# A nanobody against a Bacteroidota pilus formation domain protein

The starting design was a nanobody of 119 residues, modelled against a pilus formation protein N-terminal domain-containing protein from Bacteroidota. The structures and effects described here come from computation and remain unverified by experiment.

Target sequence: MKKKSIYLFFLLLAGASLIACDKDDAETNLTFDKNTITLSVDETDTVKVSGGSTPYTAVESDATVVDATVSSAKIAVKGLKVGNTTIKVTDKNGVNATFAVKVEE

Starting nanobody, numbered sequentially rather than by an antibody scheme: QVQLVESGGGLVQAGGSLRLSCAASGSISNINIMGWYRQAPGKQRELVAAIISGKPNVYADSVKGRFTISRDNAKNTVYLQMNSLKPGDTAVYYCNLVQAVGLGFEEYWGQGTQVTVSS

Computed backbone of the complex, before any changes:
Amino acid sequence: MKKKSIYLFFLLLAGASLIACDKDDAETNLTFDKNTITLSVDETDTVKVSGGSTPYTAVESDATVVDATVSSAKIAVKGLKVGNTTIKVTDKNGVNATFAVKVEE
Amino acid sequence: QVQLVESGGGLVQAGGSLRLSCAASGSISNINIMGWYRQAPGKQRELVAAIISGKPNVYADSVKGRFTISRDNAKNTVYLQMNSLKPGDTAVYYCNLVQAVGLGFEEYWGQGTQVTVSS
Repeated sequence: MKKKSIYLFFLLLAGASLIACDKDDAETNLTFDKNTITLSVDETDTVKVSGGSTPYTAVESDATVVDATVSSAKIAVKGLKVGNTTIKVTDKNGVNATFAVKVEE
Repeated sequence: QVQLVESGGGLVQAGGSLRLSCAASGSISNINIMGWYRQAPGKQRELVAAIISGKPNVYADSVKGRFTISRDNAKNTVYLQMNSLKPGDTAVYYCNLVQAVGLGFEEYWGQGTQVTVSS
């Protein structure tokens, strides 16, 4: 039955979660002080990142909407254009998380 | 969809050099990170070097001054020049690509290439 194969396949994906979510979810996972921020154009806000292993890097899903700059454990986000984007933050080991940014008038 | 193919690993004596290549094929967006991670037995995977679109290159402290990352945009290929190799550089080296797709990200990994540095 195809449903049995689907369930077994999902168990393997849950097993893959062991790789990402072992017992160090408090120390290894990245957390943000804000998971969503809203900015005006030309406004800057700061998101603090905790967890994982420093240093961090950040990349925007749409660099025309925001510019993200890393300084220590802080992600400075400047609104460039009205729109929505996400920012992916990655630690030195490849552990990562995203937060959302909305830029409005 | 993206495929990553690493090459250039091998056995080298301490003090020697190797050059790794990672060729990316498929649908590559303009906003990406390409680079290298490494993992030694019993250790966590760690970033070695990365090229980030529109931002300075990143290096692990342990490889600064010895390793150089570069990219050939026409070939979508990233290179890691590894000089002054030490036994502690022994690991499997993985090519990594992260690219933006809409509001999300896609992440791709190569199969890895072994680098062994003998003393």

The nanobody lay mostly across the target's strands. Its CDR1 residue Ile33 rested on target Val59. In CDR2, Ile52 and Val58 met target Thr57, while Lys55 reached target Glu60 and Asp67. CDR3, including Val98, Leu103 and Phe105, covered the surface around target Thr86 and Lys88. Framework residues Tyr37, Gln44 and Leu47 met the target's Lys92 to Gly94 stretch.

Each step was built on and compared with the best design so far, called the reference, which was initially the starting design.

## Step 1: Binder position 105

Histidine in place of Phe105 was predicted to impair binding severely. This CDR3 phenylalanine had lain against target Val59, Glu60, Ser61, Lys88 and Thr98, whereas the variant could not be placed with confidence. A smaller, more polar ring may cover that patch less well. The reference stood.

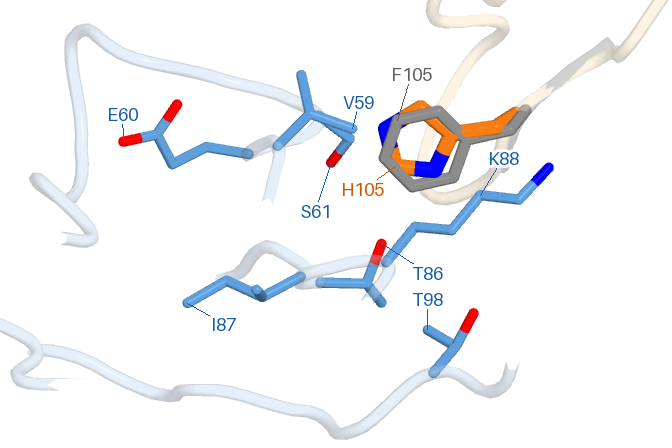
Histidine (orange) in place of binder Phe105 (gray), with target residues in blue, including Val59, Ser61 and Lys88. These views use one predicted model apiece and draw its polar contacts as dashes; a bond that most other predictions lack is treated as absent in the text.

## Step 2: Binder position 105

With methionine in place of Phe105, the nanobody was far less likely to bind, by the model, and the replacement was dropped. Again no reliable pose emerged. Methionine is hydrophobic but flexible, which suggests that the patch needed a broad, rigid ring as well as a nonpolar side chain.

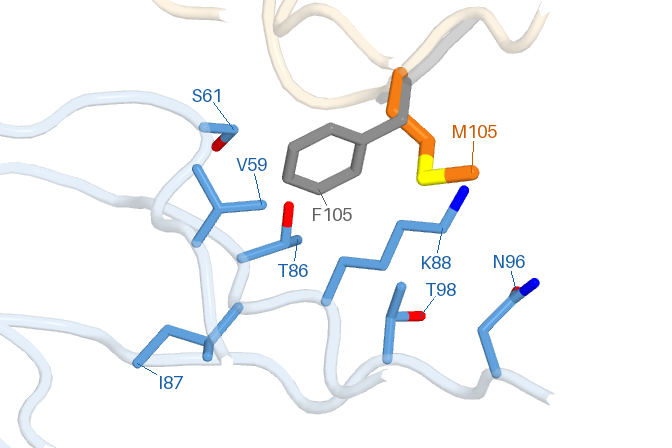
Methionine in place of binder Phe105, laid onto the earlier pose near target Val59, Thr86 and Lys88.

## Step 3: Binder positions 55 and 105

Histidine in place of Lys55, together with isoleucine in place of Phe105, was predicted to be highly damaging. Lys55 had formed salt bridges with target Glu60 and Asp67 and a hydrogen bond to the backbone of target Ala68. Histidine is shorter and usually neutral, and isoleucine has no ring. The pose was uncertain, the two effects could not be separated, and neither replacement was kept.

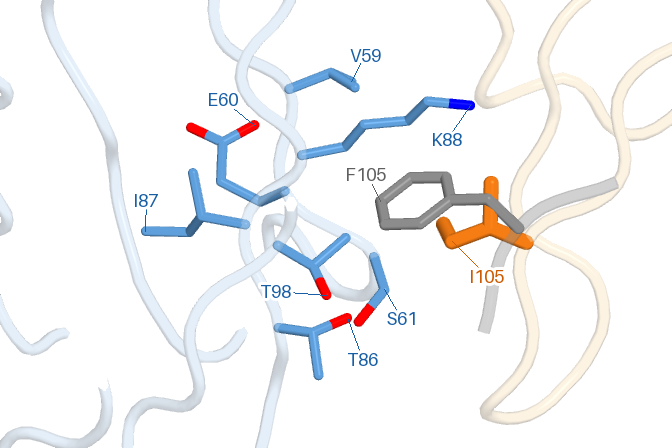
Isoleucine in place of binder Phe105, laid onto the earlier pose near target Val59, Ser61 and Lys88.

## Step 4: Binder position 32

Glycine in place of Asn32 was predicted to be tolerated, with no clear gain. The CDR1 asparagine had made no consistent contact, and glycine only grazed target Val59, so there was apparently little to lose. The reference stayed the same.

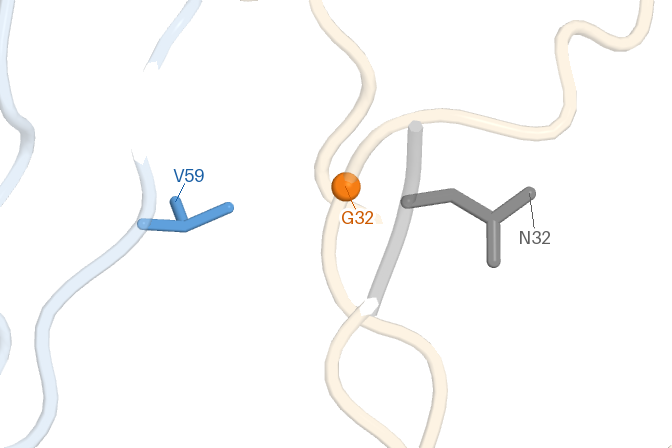
Glycine in place of binder Asn32, with target Val59.

## Step 5: Binder position 107

Aspartate in place of Glu107 was predicted to improve binding greatly. The CDR3 glutamate had only brushed target Lys88 and Asn96, whereas aspartate formed a salt bridge with that lysine. Both carry a negative charge, so the shorter, less flexible side chain probably held it in a better position. This variant became the reference.

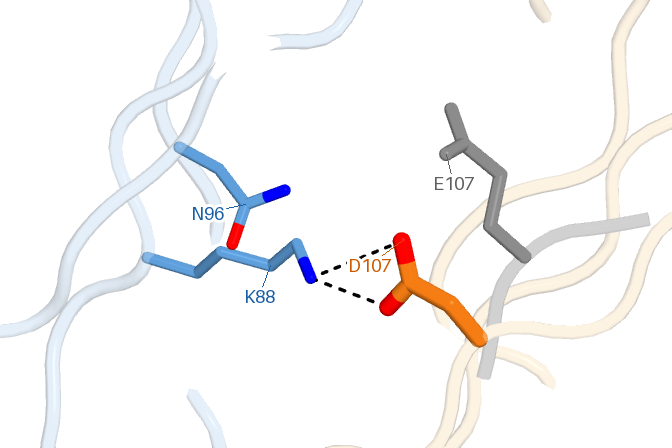
Aspartate in place of binder Glu107, with target Lys88 and Asn96.

## Step 6: Binder position 53

Arginine in place of Ser53 made the nanobody more likely to bind, by the model. Neither side chain at this CDR2 position kept a lasting contact with the target, so the contacts did not explain the gain. Arg53 was carried forward alongside Asp107.

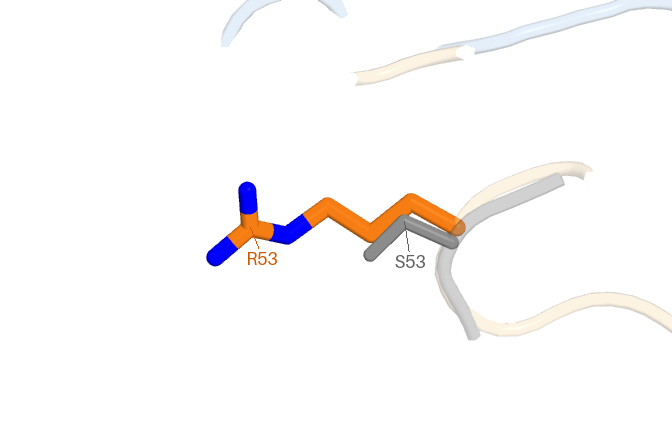
Arginine in place of binder Ser53, with no target residue close enough to be drawn.

## Step 7: Binder position 106

Aspartate in place of Glu106 left predicted binding about the same and was not adopted. The pose shifted, but neither CDR3 residue engaged the target consistently. The same shortening had helped at neighbouring position 107, probably because a positive partner lay within reach there.

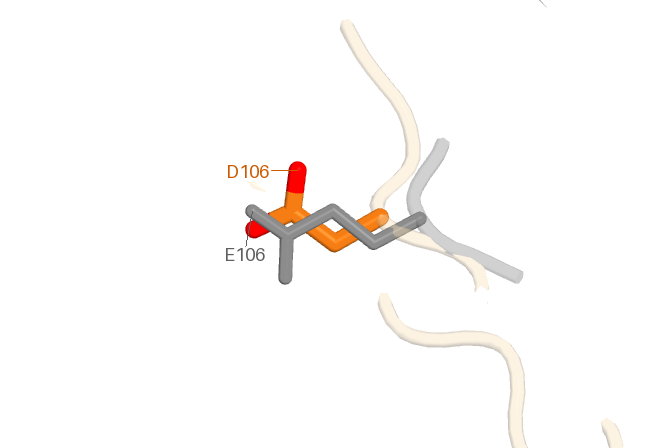
Aspartate in place of binder Glu106, with no target residue near enough to appear.

## Step 8: Binder position 107

Asparagine in place of Asp107 was predicted to impair binding. The salt bridge to target Lys88 gave way to glancing contacts with that lysine and target Asn96. Asparagine is about the size of aspartate but uncharged, so, taken with the glutamate result, this suggested that both charge and length mattered. The reference kept Asp107.

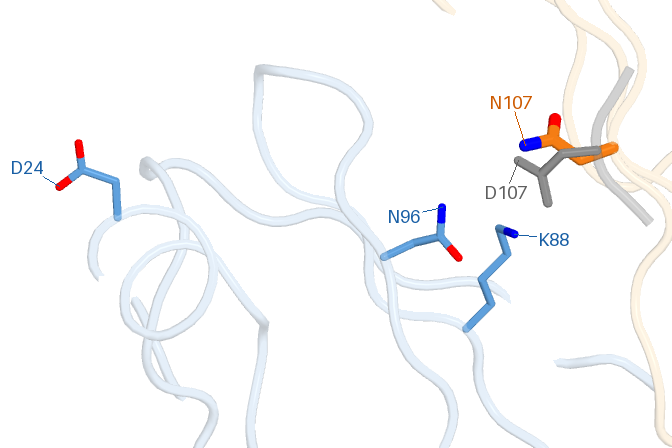
Asparagine in place of binder Asp107, with target Asp24, Lys88 and Asn96.

## Step 9: Binder position 58

The model treated tyrosine in place of Val58 as tolerated, neither helping nor harming appreciably. Valine had rested on target Thr57, and the larger ring also reached target Pro55. There seemed to be room for bulk here but little reward for it, and valine stayed.

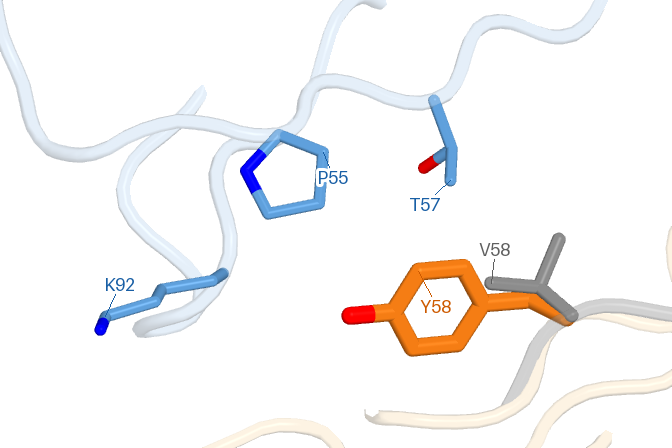
Tyrosine in place of binder Val58, with the old binder laid onto the new pose near target Pro55, Thr57 and Lys92.

## Step 10: Binder positions 55 and 107

Combining arginine in place of Lys55 with leucine in place of Asp107 was predicted to be severely damaging. Arginine preserved the lysine's bonds to target Glu60, Asp67 and Ala68, but leucine could not pair with target Lys88 and merely skimmed target Asn96. The pose moved, separating binder Ile52 from target Val59, which it touched in the reference, and binder Val58 from target Thr57. The lost salt bridge plausibly contributed, as in step 8, though arginine may have too. Both were discarded.

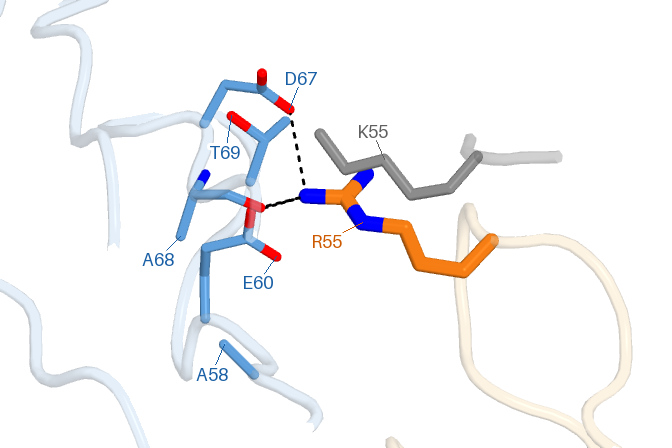
Arginine in place of binder Lys55, with target residues including Glu60, Asp67 and Ala68.

## Step 11: Binder positions 55 and 105

Tyrosine in place of Lys55 and asparagine in place of Phe105 together left the nanobody much less likely to bind, by the model. No trustworthy pose was found. The pair removed both the charge facing target Glu60 and Asp67 and the ring beside target Lys88, and either loss might have sufficed. The reference was unchanged.

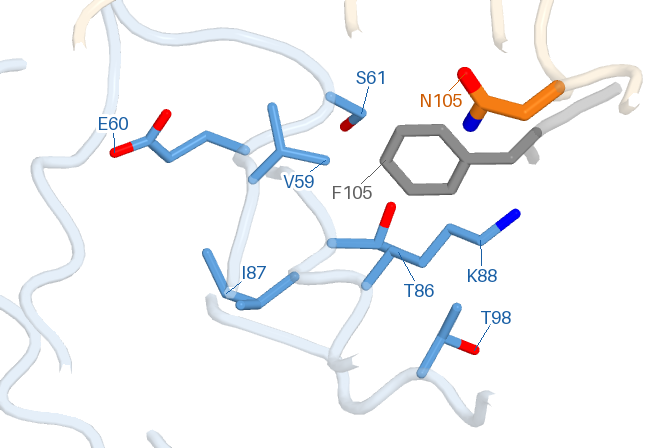
Asparagine in place of binder Phe105, laid onto the earlier pose near target Val59, Thr86 and Lys88.

## Step 12: Binder positions 52 and 55

Phenylalanine in place of Ile52, with arginine in place of Lys55, was predicted to impair binding heavily. Phenylalanine still met target Thr57 and Val59, and arginine again kept the lysine's bonds, but binder Val58 lost touch with target Thr57. Two bulkier side chains may have fitted CDR2 less snugly against the target, although the contacts explained little of so large a drop. Neither was retained.

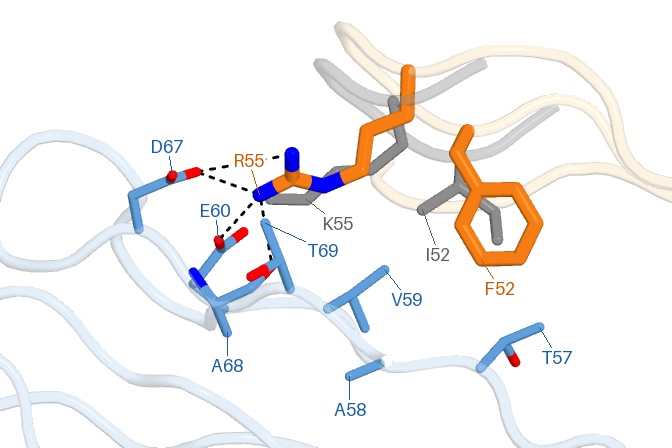
Phenylalanine in place of binder Ile52 and arginine in place of binder Lys55, with target residues including Thr57, Val59, Glu60 and Asp67.

## Step 13: Binder position 52

Serine in place of Ile52 was predicted to be very damaging. The small polar residue no longer held against target Thr57 or Val59. The pose also shifted, parting binder Gln44 from target Asn93 and binder Val98 from target Lys88. Isoleucine's nonpolar packing therefore seemed to help seat the whole nanobody, and it remained in the reference.

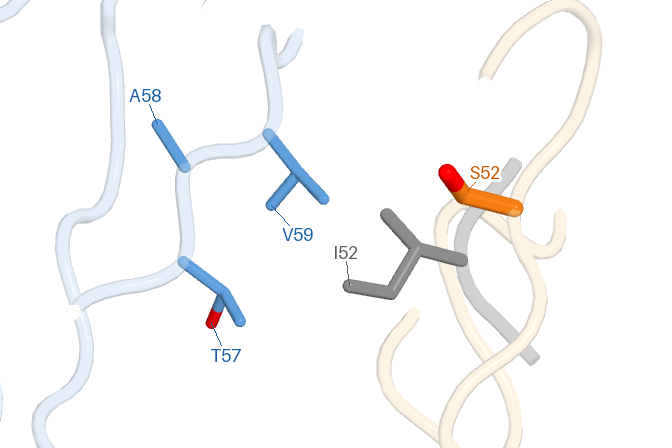
Serine in place of binder Ile52, with target Thr57, Ala58 and Val59.

## Step 14: Binder positions 32 and 104

Leucine in place of Asn32, paired with arginine in place of Gly104, was predicted to be advantageous. In the current reference, Asn32 lay against target Val59 and hydrogen-bonded to the backbone of target Glu60. Leucine kept only the packing, which suits a nonpolar side chain. CDR3 position 104 had no stable contact before or after, but neighbouring Phe105 gained target Thr86 and Ile87 while leaving target Val59. That adjustment may have helped, though neither replacement could be credited alone. Both entered the reference.

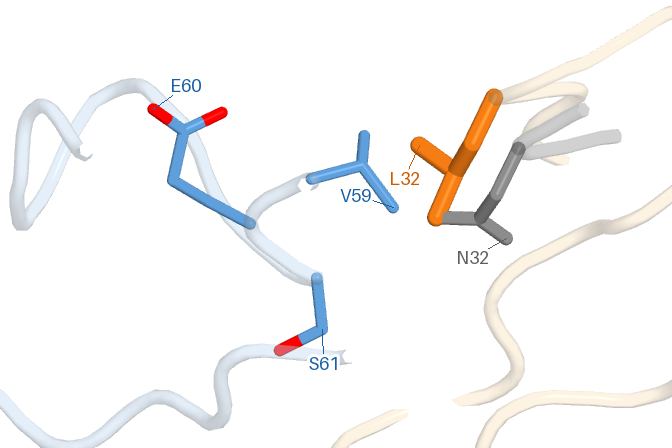
Leucine in place of binder Asn32, with target Val59, Glu60 and Ser61.

## Step 15: Binder position 58

Alanine in place of Val58 made little difference to predicted binding, and the reference stood. Valine's packing on target Thr57 dwindled to a faint touch. Since both larger and smaller residues were tolerated, this position probably contributed little.

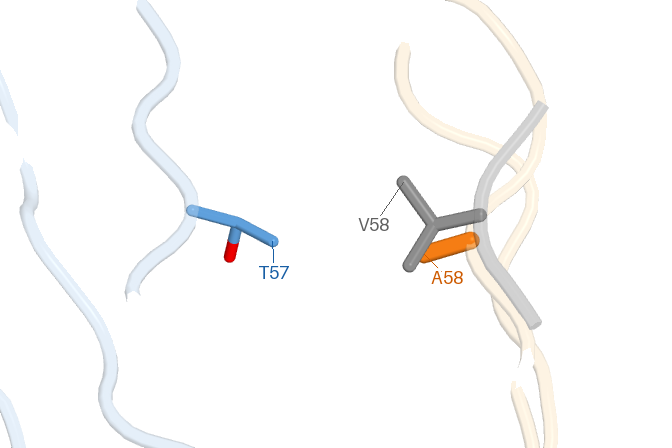
Alanine in place of binder Val58, with target Thr57.

## Step 16: Binder position 32

With arginine in place of Leu32, the nanobody was about as likely to bind, by the model. Arginine kept the packing on target Val59 and added a salt bridge to target Glu60 and a hydrogen bond to its backbone. Binder Phe105 also regained target Val59. The cost of taking charged groups out of water may have offset the added contacts. Leucine stayed.

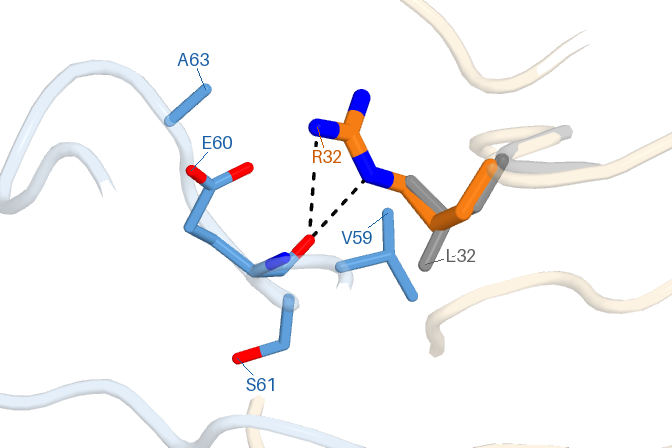
Arginine in place of binder Leu32, with target Val59, Glu60, Ser61 and Ala63.

## Step 17: Binder positions 30 and 105

Leucine in place of Asn30, along with histidine in place of Phe105, was predicted to impair binding. CDR1 position 30 only grazed target Ser61 either way, while binder Leu32 came to rest on that serine. Unlike in step 1, histidine could be placed: it packed against target Ser61 and Lys88 and hydrogen-bonded to target Thr86. However, it lost the phenylalanine's contacts with target Glu60, Ile87 and Thr98. That reduced coverage was the likelier cause, and both replacements were dropped.

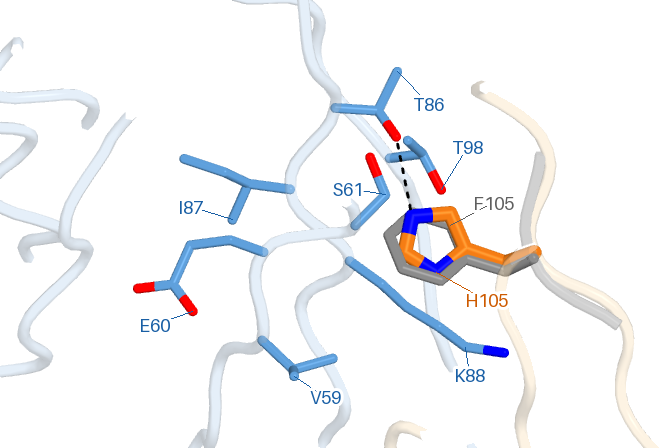
Histidine in place of binder Phe105, with target residues including Ser61, Thr86 and Lys88.

## The final design and what the target wants

The best design was the reference from step 14, carrying Leu32, Arg53, Arg104 and Asp107. By the model, it was far more likely to bind than the starting nanobody, and its interface was predicted with confidence.

Final sequence: QVQLVESGGGLVQAGGSLRLSCAASGSISNILIMGWYRQAPGKQRELVAAIIRGKPNVYADSVKGRFTISRDNAKNTVYLQMNSLKPGDTAVYYCNLVQAVGLRFEDYWGQGTQVTVSS

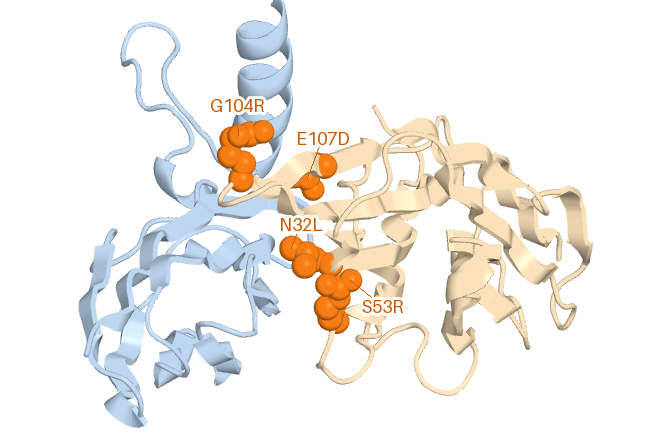
The final complex, with the target pale blue, the binder pale orange and the side chains that differ from the start as orange spheres.

The predictions favored phenylalanine at binder position 105, spread over the patch around target Ser61, Thr86 and Lys88, and aspartate at 107 to pair with that lysine. They favored isoleucine at binder position 52, against target Thr57 and Val59. Lysine at binder position 55 suited target Glu60 and Asp67, although it was never replaced alone. Backbone hydrogen bonds from binder Leu103 to target Thr86, Leu47 to target Lys92 and Arg45 to target Asn93 also supported the final interface, but went untested.

Binder positions 32, 58 and 106 appeared permissive, and extra contacts at 32 or 58 brought no predicted gain. Arg53 was favored for reasons the contacts did not reveal, and Arg104 only in company with Leu32. The predictions argued against giving up the binder's phenyl ring at 105, lengthening or neutralizing its acid at 107, or putting a small polar residue at 52.